The starting design is a 115-residue nanobody that sits with all three CDR loops against a largely helical surface of its target, an isochorismatase family protein from Actinomycetota.

Target sequence, possibly a single domain: MTALDPDDVRTEALFVSDLQSSQQPTPEVIRAAVDAAVGRLGEHGCAALVAQEFGEHPDCALGRMQWARRAVRSAY

Starting design: QLQLVESGGGLVQAGGSMRLSCAASRNIDRYFVGWHRQAPGKQRELVAKILYTIINYADSVKGRFTISRDNTKNTVYLQMNSLKVEDTAVYYCAATNYITGDEYWGQGTQVTVSS

Modelled complex:
């Protein structure tokens, strides 16, 4: 498996959070937003909203996913 | 590496039906999985793709083709009904990881629709 999976849930949670890359959030803020999204939506809820955004706005979703992946790697 | 193996292609009369299968070598959660086709002398075009419950079809196949997914078998299907001669093409399965952007392709299966 070429894709690493341990942070996929965190990445999806951050994707659906209210944080924006322009806010340059600290690792602490990122971790809090991830925890809040998982607590509110669950893992399935986060994934479902990611899928919805990719279906409706694929170009925006790609850019946001790339940011969320990097942000999670830096915060965890 | 994710590997994709297409099956189910062949010769069919116009008006007929055929089902293609795309078996993945591992879990395909987090992948857009879809079908593309390429007729001789034409560019490859998207036919259908699926991610969870989100499904998209090319206009030329709406109402005739149905994409579906069996999560227990890591397999995606394309049910093709009311086939036309212009559906003749090599059909490729493709999967794109929506987190990493990595893209994987099968080797293709020939579909030939005779009049």
């Amino acid at each position: 498996m070429t894709a690493l999976d341990p942070d996929d849930v965190r990445t999806e949670a951050l994707f659906v959070s209210d944080l924006q890359s322009s806010q340059q959030p600290t690792p602490e803020v990122i971790r809090a937003a991830v925890d809040a999204a998982v607590g509110r939506l669950g893992e399935h809820g986060c994934a479902a909203l990611v899928a919805q955004e990719f279906g409706e706005h694929p170009d925006c979703a790609l850019g946001r996913m790339q940011w969320a992946r990097r942000a999670v790697r830096s915060a965890y | 590496q994710l590997q994709l193996v297409e099956s189910g292609g062949g010769l069919v009369q116009a008006g007929g039906s055929m089902r293609l299968s795309c078996a993945a070598s591992r879990n395909i959660d987090r992948y857009f999985v879809g079908w593309h086709r390429q007729a001789p002398g034409k560019q490859r075009e998207l036919v259908a793709k699926i991610l969870y419950t989100i499904i998209n079809y090319a206009d030329s196949v709406k109402g005739r083709f149905t994409i579906s997914r069996d999560n227990t078998k890591n397999t995606v299907y394309l049910q093709m009904n009311s086939l036309k001669v212009e559906d003749t093409a090599v059909y490729y399965c493709a999967a794109t990881n929506y987190i990493t952007g990595d893209e994987y392709w099968g080797q293709g299966t020939q579909v030939t629709v005779s009049s």

Residues are numbered sequentially along each chain, not by an antibody scheme. In CDR1, R30 forms salt bridges with target D8 and E12, and F32 rests on target F54. In CDR2, L51, Y52 and I54 gather around target A51. In CDR3, Y98 hydrogen-bonds to target E12 and lies against target V50, F54 and M65, while I99 and T100 meet target R69. All structures and outcomes here are computed predictions, untested by experiment.

With L51I+Y52R, predicted affinity goes up relative to the starting design. Binder I51 keeps leucine's contact with target A51 and also reaches target F54, while binder R52 lies against target A47 and A51 as the tyrosine did. The added hydrophobic contact may help, although neither replacement is tested alone. This variant becomes the current lead.

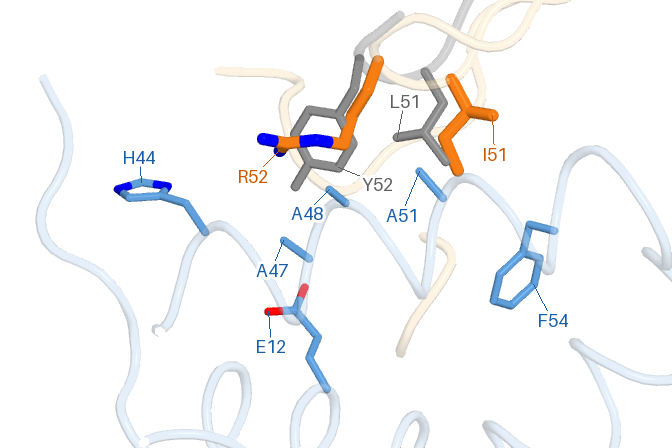
L51I+Y52R near target A47, A51 and F54, with old side chains gray, new ones orange and target residues blue. Only one of the repeated predictions is pictured each time, with dashes for its possible hydrogen bonds; only those that persist from model to model count as bonds in the text.

Judged against the current lead, I99D confers greatly diminished predicted binding. The isoleucine fits against target D8, M65 and R69, whereas the aspartate variant has no reliable placement. In this arrangement, a carboxylate may both sacrifice packing and repel target D8. The lead keeps I99.

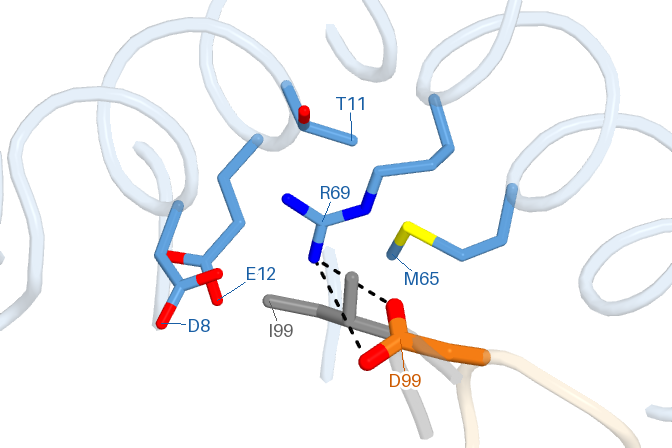
I99D beside target D8, M65 and R69.

R30E+I99Y is predicted to render the binder far less potent than the current lead. Glutamate reverses the charge that pairs with target D8 and E12, and tyrosine adds bulk where isoleucine meets target M65 and R69. Either could explain why no clear binding mode emerges, and neither is kept.

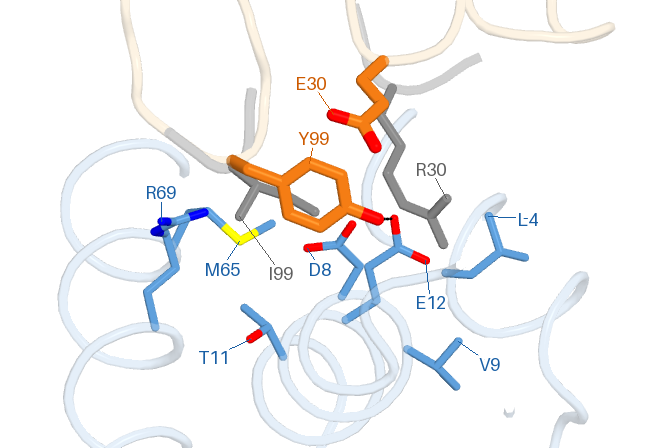
R30E+I99Y with target D8, E12, M65 and R69.

With Y98M+I99D, predicted affinity rises sharply, and the binder shifts on the target. Binder M98 retains tyrosine's contact with target F54 but gives up target V50, M65 and the hydrogen bond to E12. Binder D99 trades isoleucine's packing for a salt bridge with target R69 and a backbone hydrogen bond to target Q66. Binder R52 gains a salt bridge with target E12 and a hydrogen bond to the backbone of target A47. Meanwhile, target R69 loses contact with binder T100 and comes close to the like charge of binder R30.

Since I99D alone scores poorly, its effect depends on its neighbor. Removing the tyrosine ring plausibly permits a pose in which the new charge pairs can form. Both replacements enter the current lead.

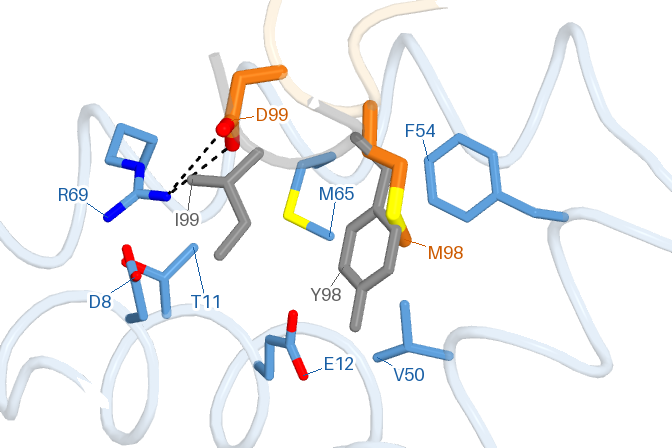
Y98M+I99D among target E12, V50, F54, M65 and R69.

Compared with this lead, R52Y+D99I confers much weaker modelled binding. Restoring these starting residues removes the charges that pair with target E12 and R69, a likely reason that no dependable pose is found. The lead is unchanged.

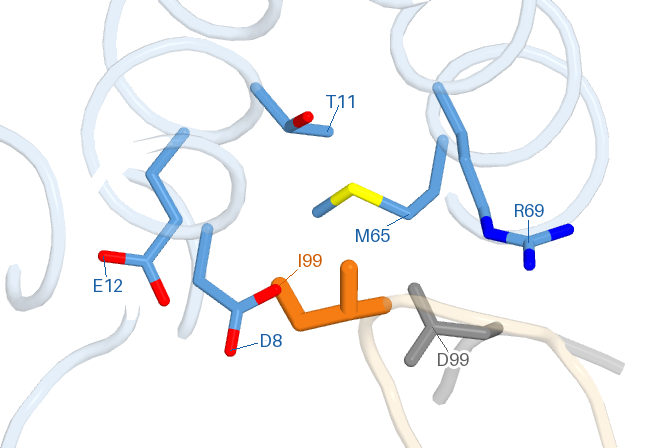
D99I with target D8, E12, M65 and R69.

D29G+D99T is expected to leave the binder far less potent, and its placement is uncertain. Binder D29 only grazes target T2, though glycine could loosen CDR1. Threonine is polar but cannot reproduce the salt bridge to target R69. Both are discarded.

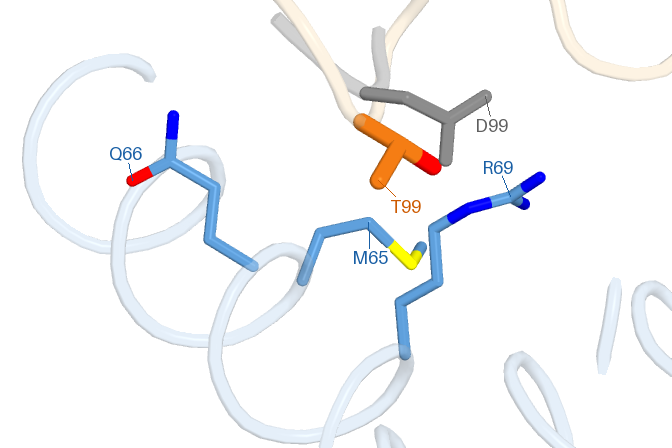
D99T beside target M65, Q66 and R69.

With R30K+D99N, predicted affinity falls steeply, and the lead stands. The variant lacks a trustworthy pose even though both changes look conservative. Lysine offers target E12 a positive charge without arginine's broad hydrogen-bonding group, and asparagine offers target R69 the shape of aspartate without its charge.

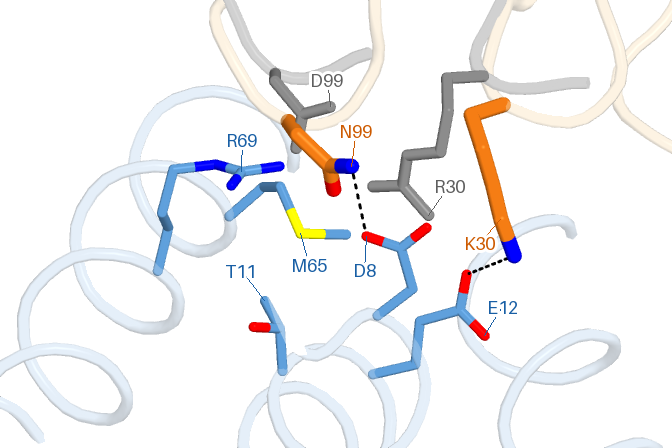
R30K+D99N near target D8, E12 and R69.

Against the current lead, R30K+D99I confers far poorer computed binding, with no settled pose, and is dropped. Isoleucine packs at binder position 99 in the earlier arrangement, but alongside M98 and K30 it apparently cannot make up for the lost pairing with target R69.

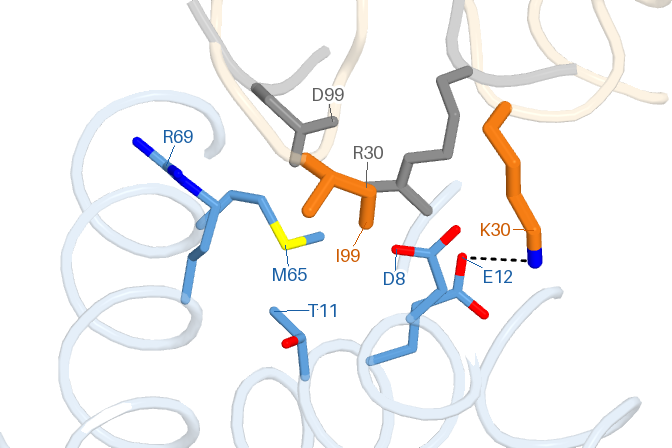
R30K+D99I with target D8, E12, M65 and R69.

R30Y+D99E is predicted to make the binder much less potent and is also set aside. Tyrosine cannot form a salt bridge with target E12, while glutamate keeps the charge suited to target R69 but carries it one carbon farther out. Reach may matter, although the uncertain pose leaves the cause open.

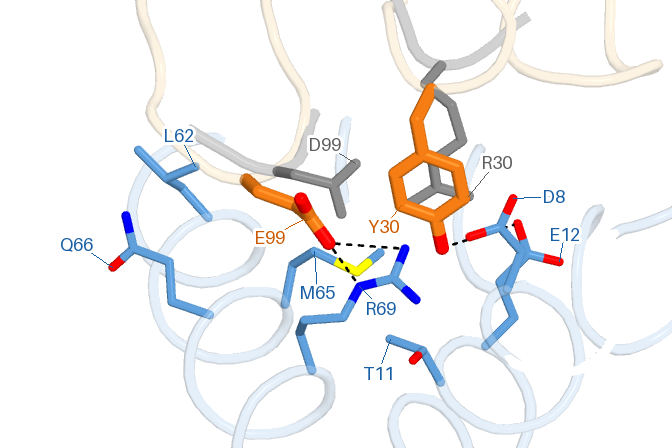
R30Y+D99E among target D8, E12, Q66 and R69.

With I51F+D99I, modelled affinity is far below that of the lead, which is retained. Phenylalanine enlarges the side chain facing target A51 and F54, and isoleucine removes the acidic partner of target R69. The binder cannot be placed reliably, so the fit of the ring is unknown.

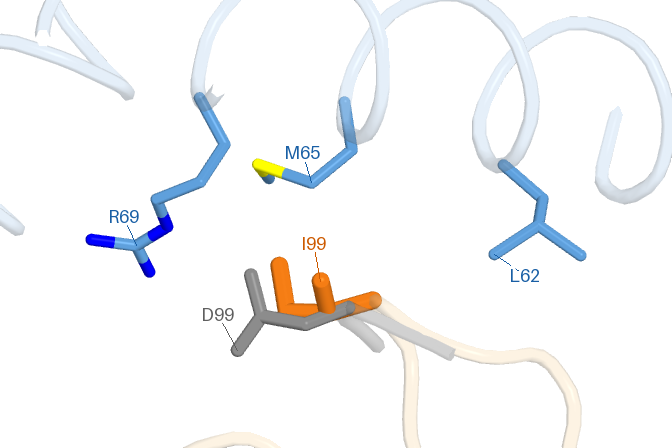
D99I near target L62, M65 and R69, with the variant laid onto the earlier design's pose.

Judged against the current lead, R30N+D99N confers greatly reduced predicted binding and is not kept. Neutral amides replace the charged groups that engage target E12 and R69, and no convincing pose remains. Any relief of repulsion between binder R30 and target R69 seems too small to compensate.

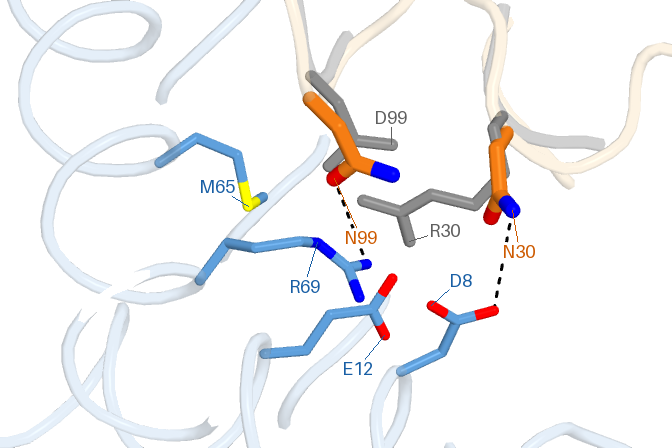
R30N+D99N beside target D8, E12, M65 and R69.

N27S+I51Q is expected to render the binder far less potent. Binder position 27 loses only a glancing touch on target T2, but Q51 gives up isoleucine's packing against target A51 and F54 and merely brushes target E12. Binder R52 also leaves target A47 and A51. New contacts from binder F32, R52 and T53, to target A51, L4 and H44 respectively, apparently do not offset these losses. The lead stays.

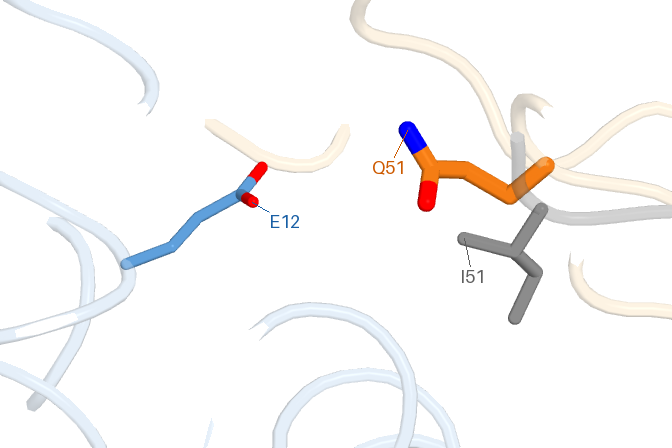
I51Q beside target E12, with the old binder laid onto the new pose.

With N27Q, predicted affinity is about level, and the lead keeps N27. The faint contact with target T2 disappears at little cost. This suggests that the previous loss comes mainly from putting polar glutamine at binder position 51, although N27S is not tested alone.

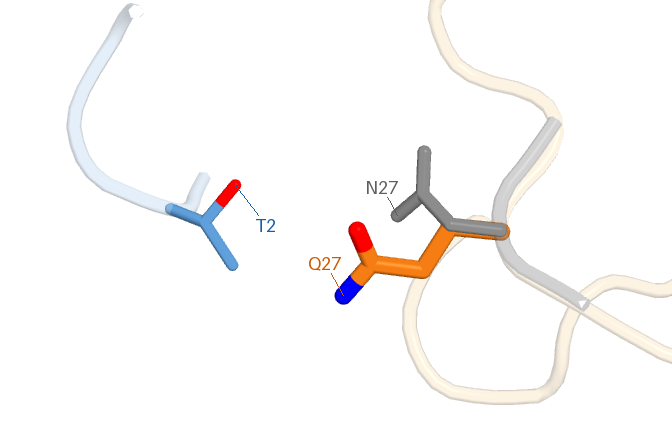
N27Q near target T2.

Relative to the current lead, I51V+I54L confers diminished modelled binding and is not adopted. The shorter valine still touches target A51 but no longer reaches target F54, and binder L54 meets target Q52 instead of A51. Both changes may thin the cover over this nonpolar patch.

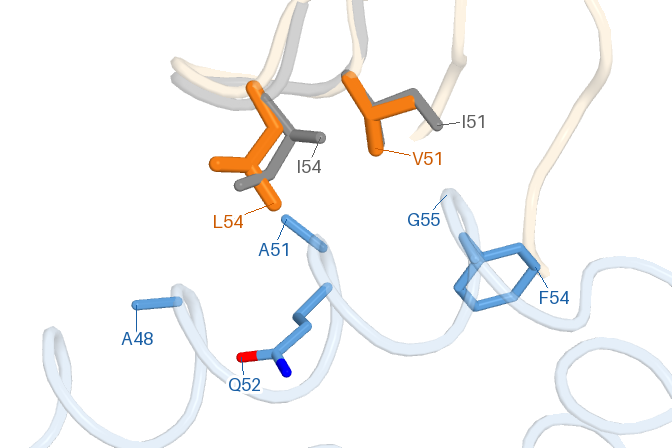
I51V+I54L with target A51, Q52 and F54.

I51W is predicted to render the binder more potent than the current lead. Tryptophan leaves target F54 and spreads across target E12, A47, V50 and A51. Around it, binder F32 gains target A51 and binder I54 gains target A47, while binder R52 exchanges its contacts with target A47 and A51 for target L4 and keeps its salt bridge. The small alanines probably leave a shallow surface that suits a broad ring. W51 joins the lead.

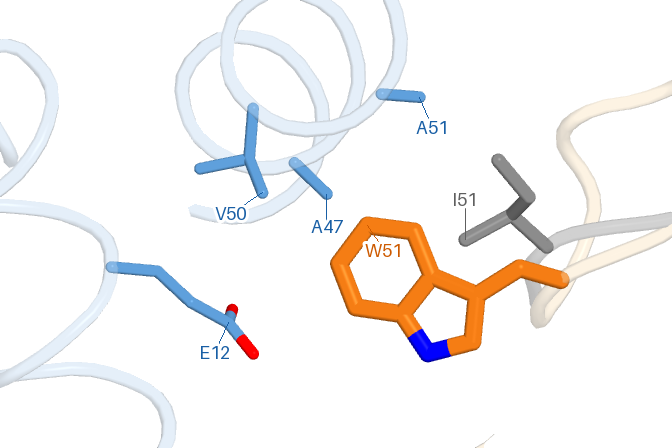
I51W against target E12, A47, V50 and A51, with the old binder laid onto the new pose.

With W51F+R52Y, computed affinity drops sharply. Binder F51 only skims the residues that tryptophan covers, and binder I54 loses target A47. Binder Y52 contacts target L4, E12 and A47, but offers E12 a hydrogen bond in place of a salt bridge. Looser packing and the lost charge may both contribute, and neither replacement is kept.

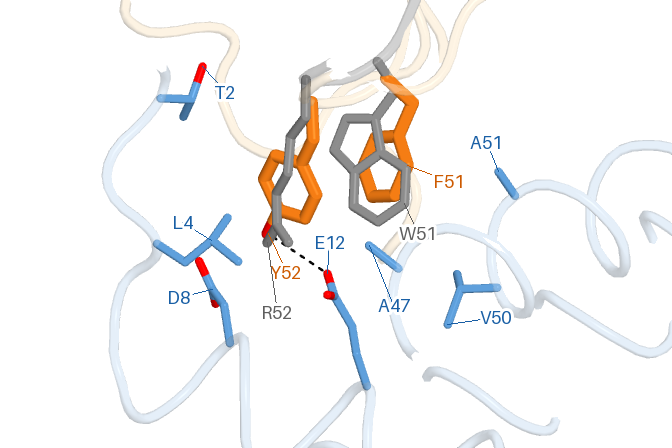
W51F+R52Y among target L4, E12, A47, V50 and A51.

Set against the current lead, W51L+D99I confers much poorer predicted binding and is rejected. Leucine has less surface to lay over target A47, V50 and A51, and isoleucine has no charge for target R69. Without a reliable pose, these explanations remain inferences.

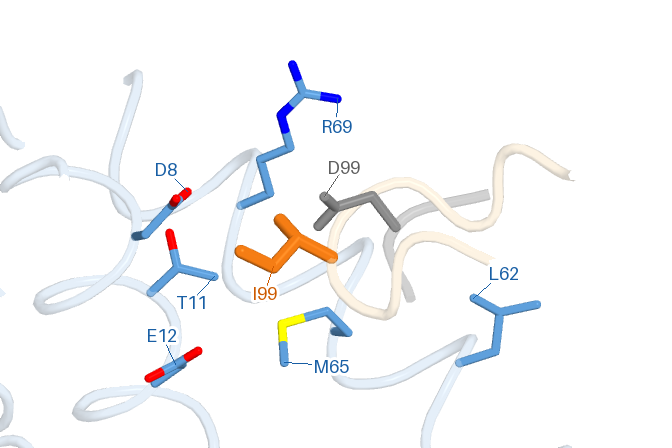
D99I near target D8, L62, M65 and R69.

R52K+G101I is expected to make the binder far less potent, so the lead holds. Lysine may not reproduce arginine's fit with target L4 and E12. Binder G101 hardly meets target L62, but a branched side chain there could crowd or reshape CDR3. The placement is too uncertain to distinguish these possibilities.

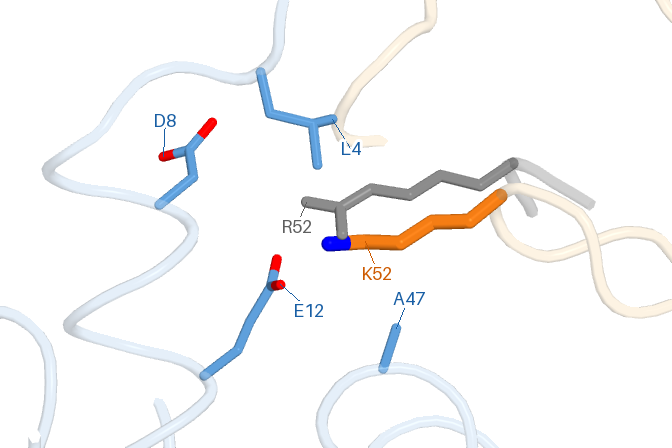
R52K near target L4, D8, E12 and A47, with the variant laid onto the earlier design's pose.

With R52Y+T53G, predicted affinity is far down, and no firm pose emerges. Tyrosine removes arginine's salt bridge to target E12. Binder T53 makes only slight contact with target H44, so any cost of glycine may come from a more flexible CDR2. The pair is not carried forward.

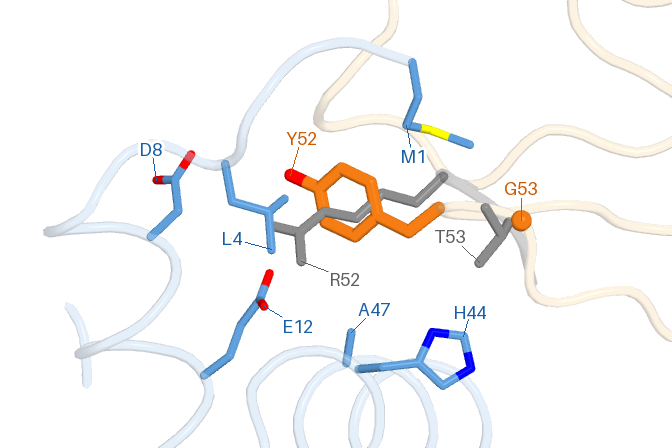
R52Y+T53G with target L4, E12, H44 and A47.

The best design overall carries L51W+Y52R+Y98M+I99D relative to the start. It has a confidently modelled interface and is predicted to bind far better than the starting design.

Final design: QLQLVESGGGLVQAGGSMRLSCAASRNIDRYFVGWHRQAPGKQRELVAKIWRTIINYADSVKGRFTISRDNTKNTVYLQMNSLKVEDTAVYYCAATNMDTGDEYWGQGTQVTVSS

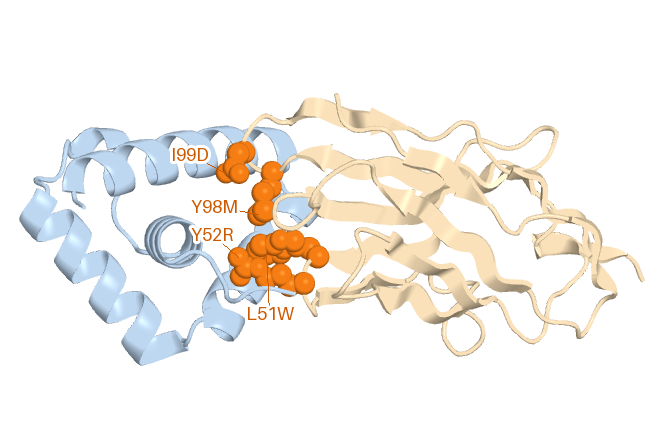
The whole final complex, with the target pale blue, the binder pale orange and side chains that differ from the start as orange spheres.

For this target, the predictions favor a hydrophobic center flanked by complementary charges. Tryptophan at binder position 51, supported by F32 and I54, covers the target patch formed by A47, A48, V50, A51 and F54. Flexible, nonpolar M98 of the binder also meets target F54, and is favored together with a short acidic side chain, D99, that pairs with target R69. Arginines at binder positions 30 and 52 serve the acidic site at target D8 and E12.

The predictions disfavor smaller or polar side chains at binder position 51, and aspartate at 99 while tyrosine remains at 98. Variants that replace binder R30, R52 or D99 all fare far worse, even when charge is conserved. Each carries a second replacement, so the individual costs are unresolved, but the modelled results favor keeping these charged residues together.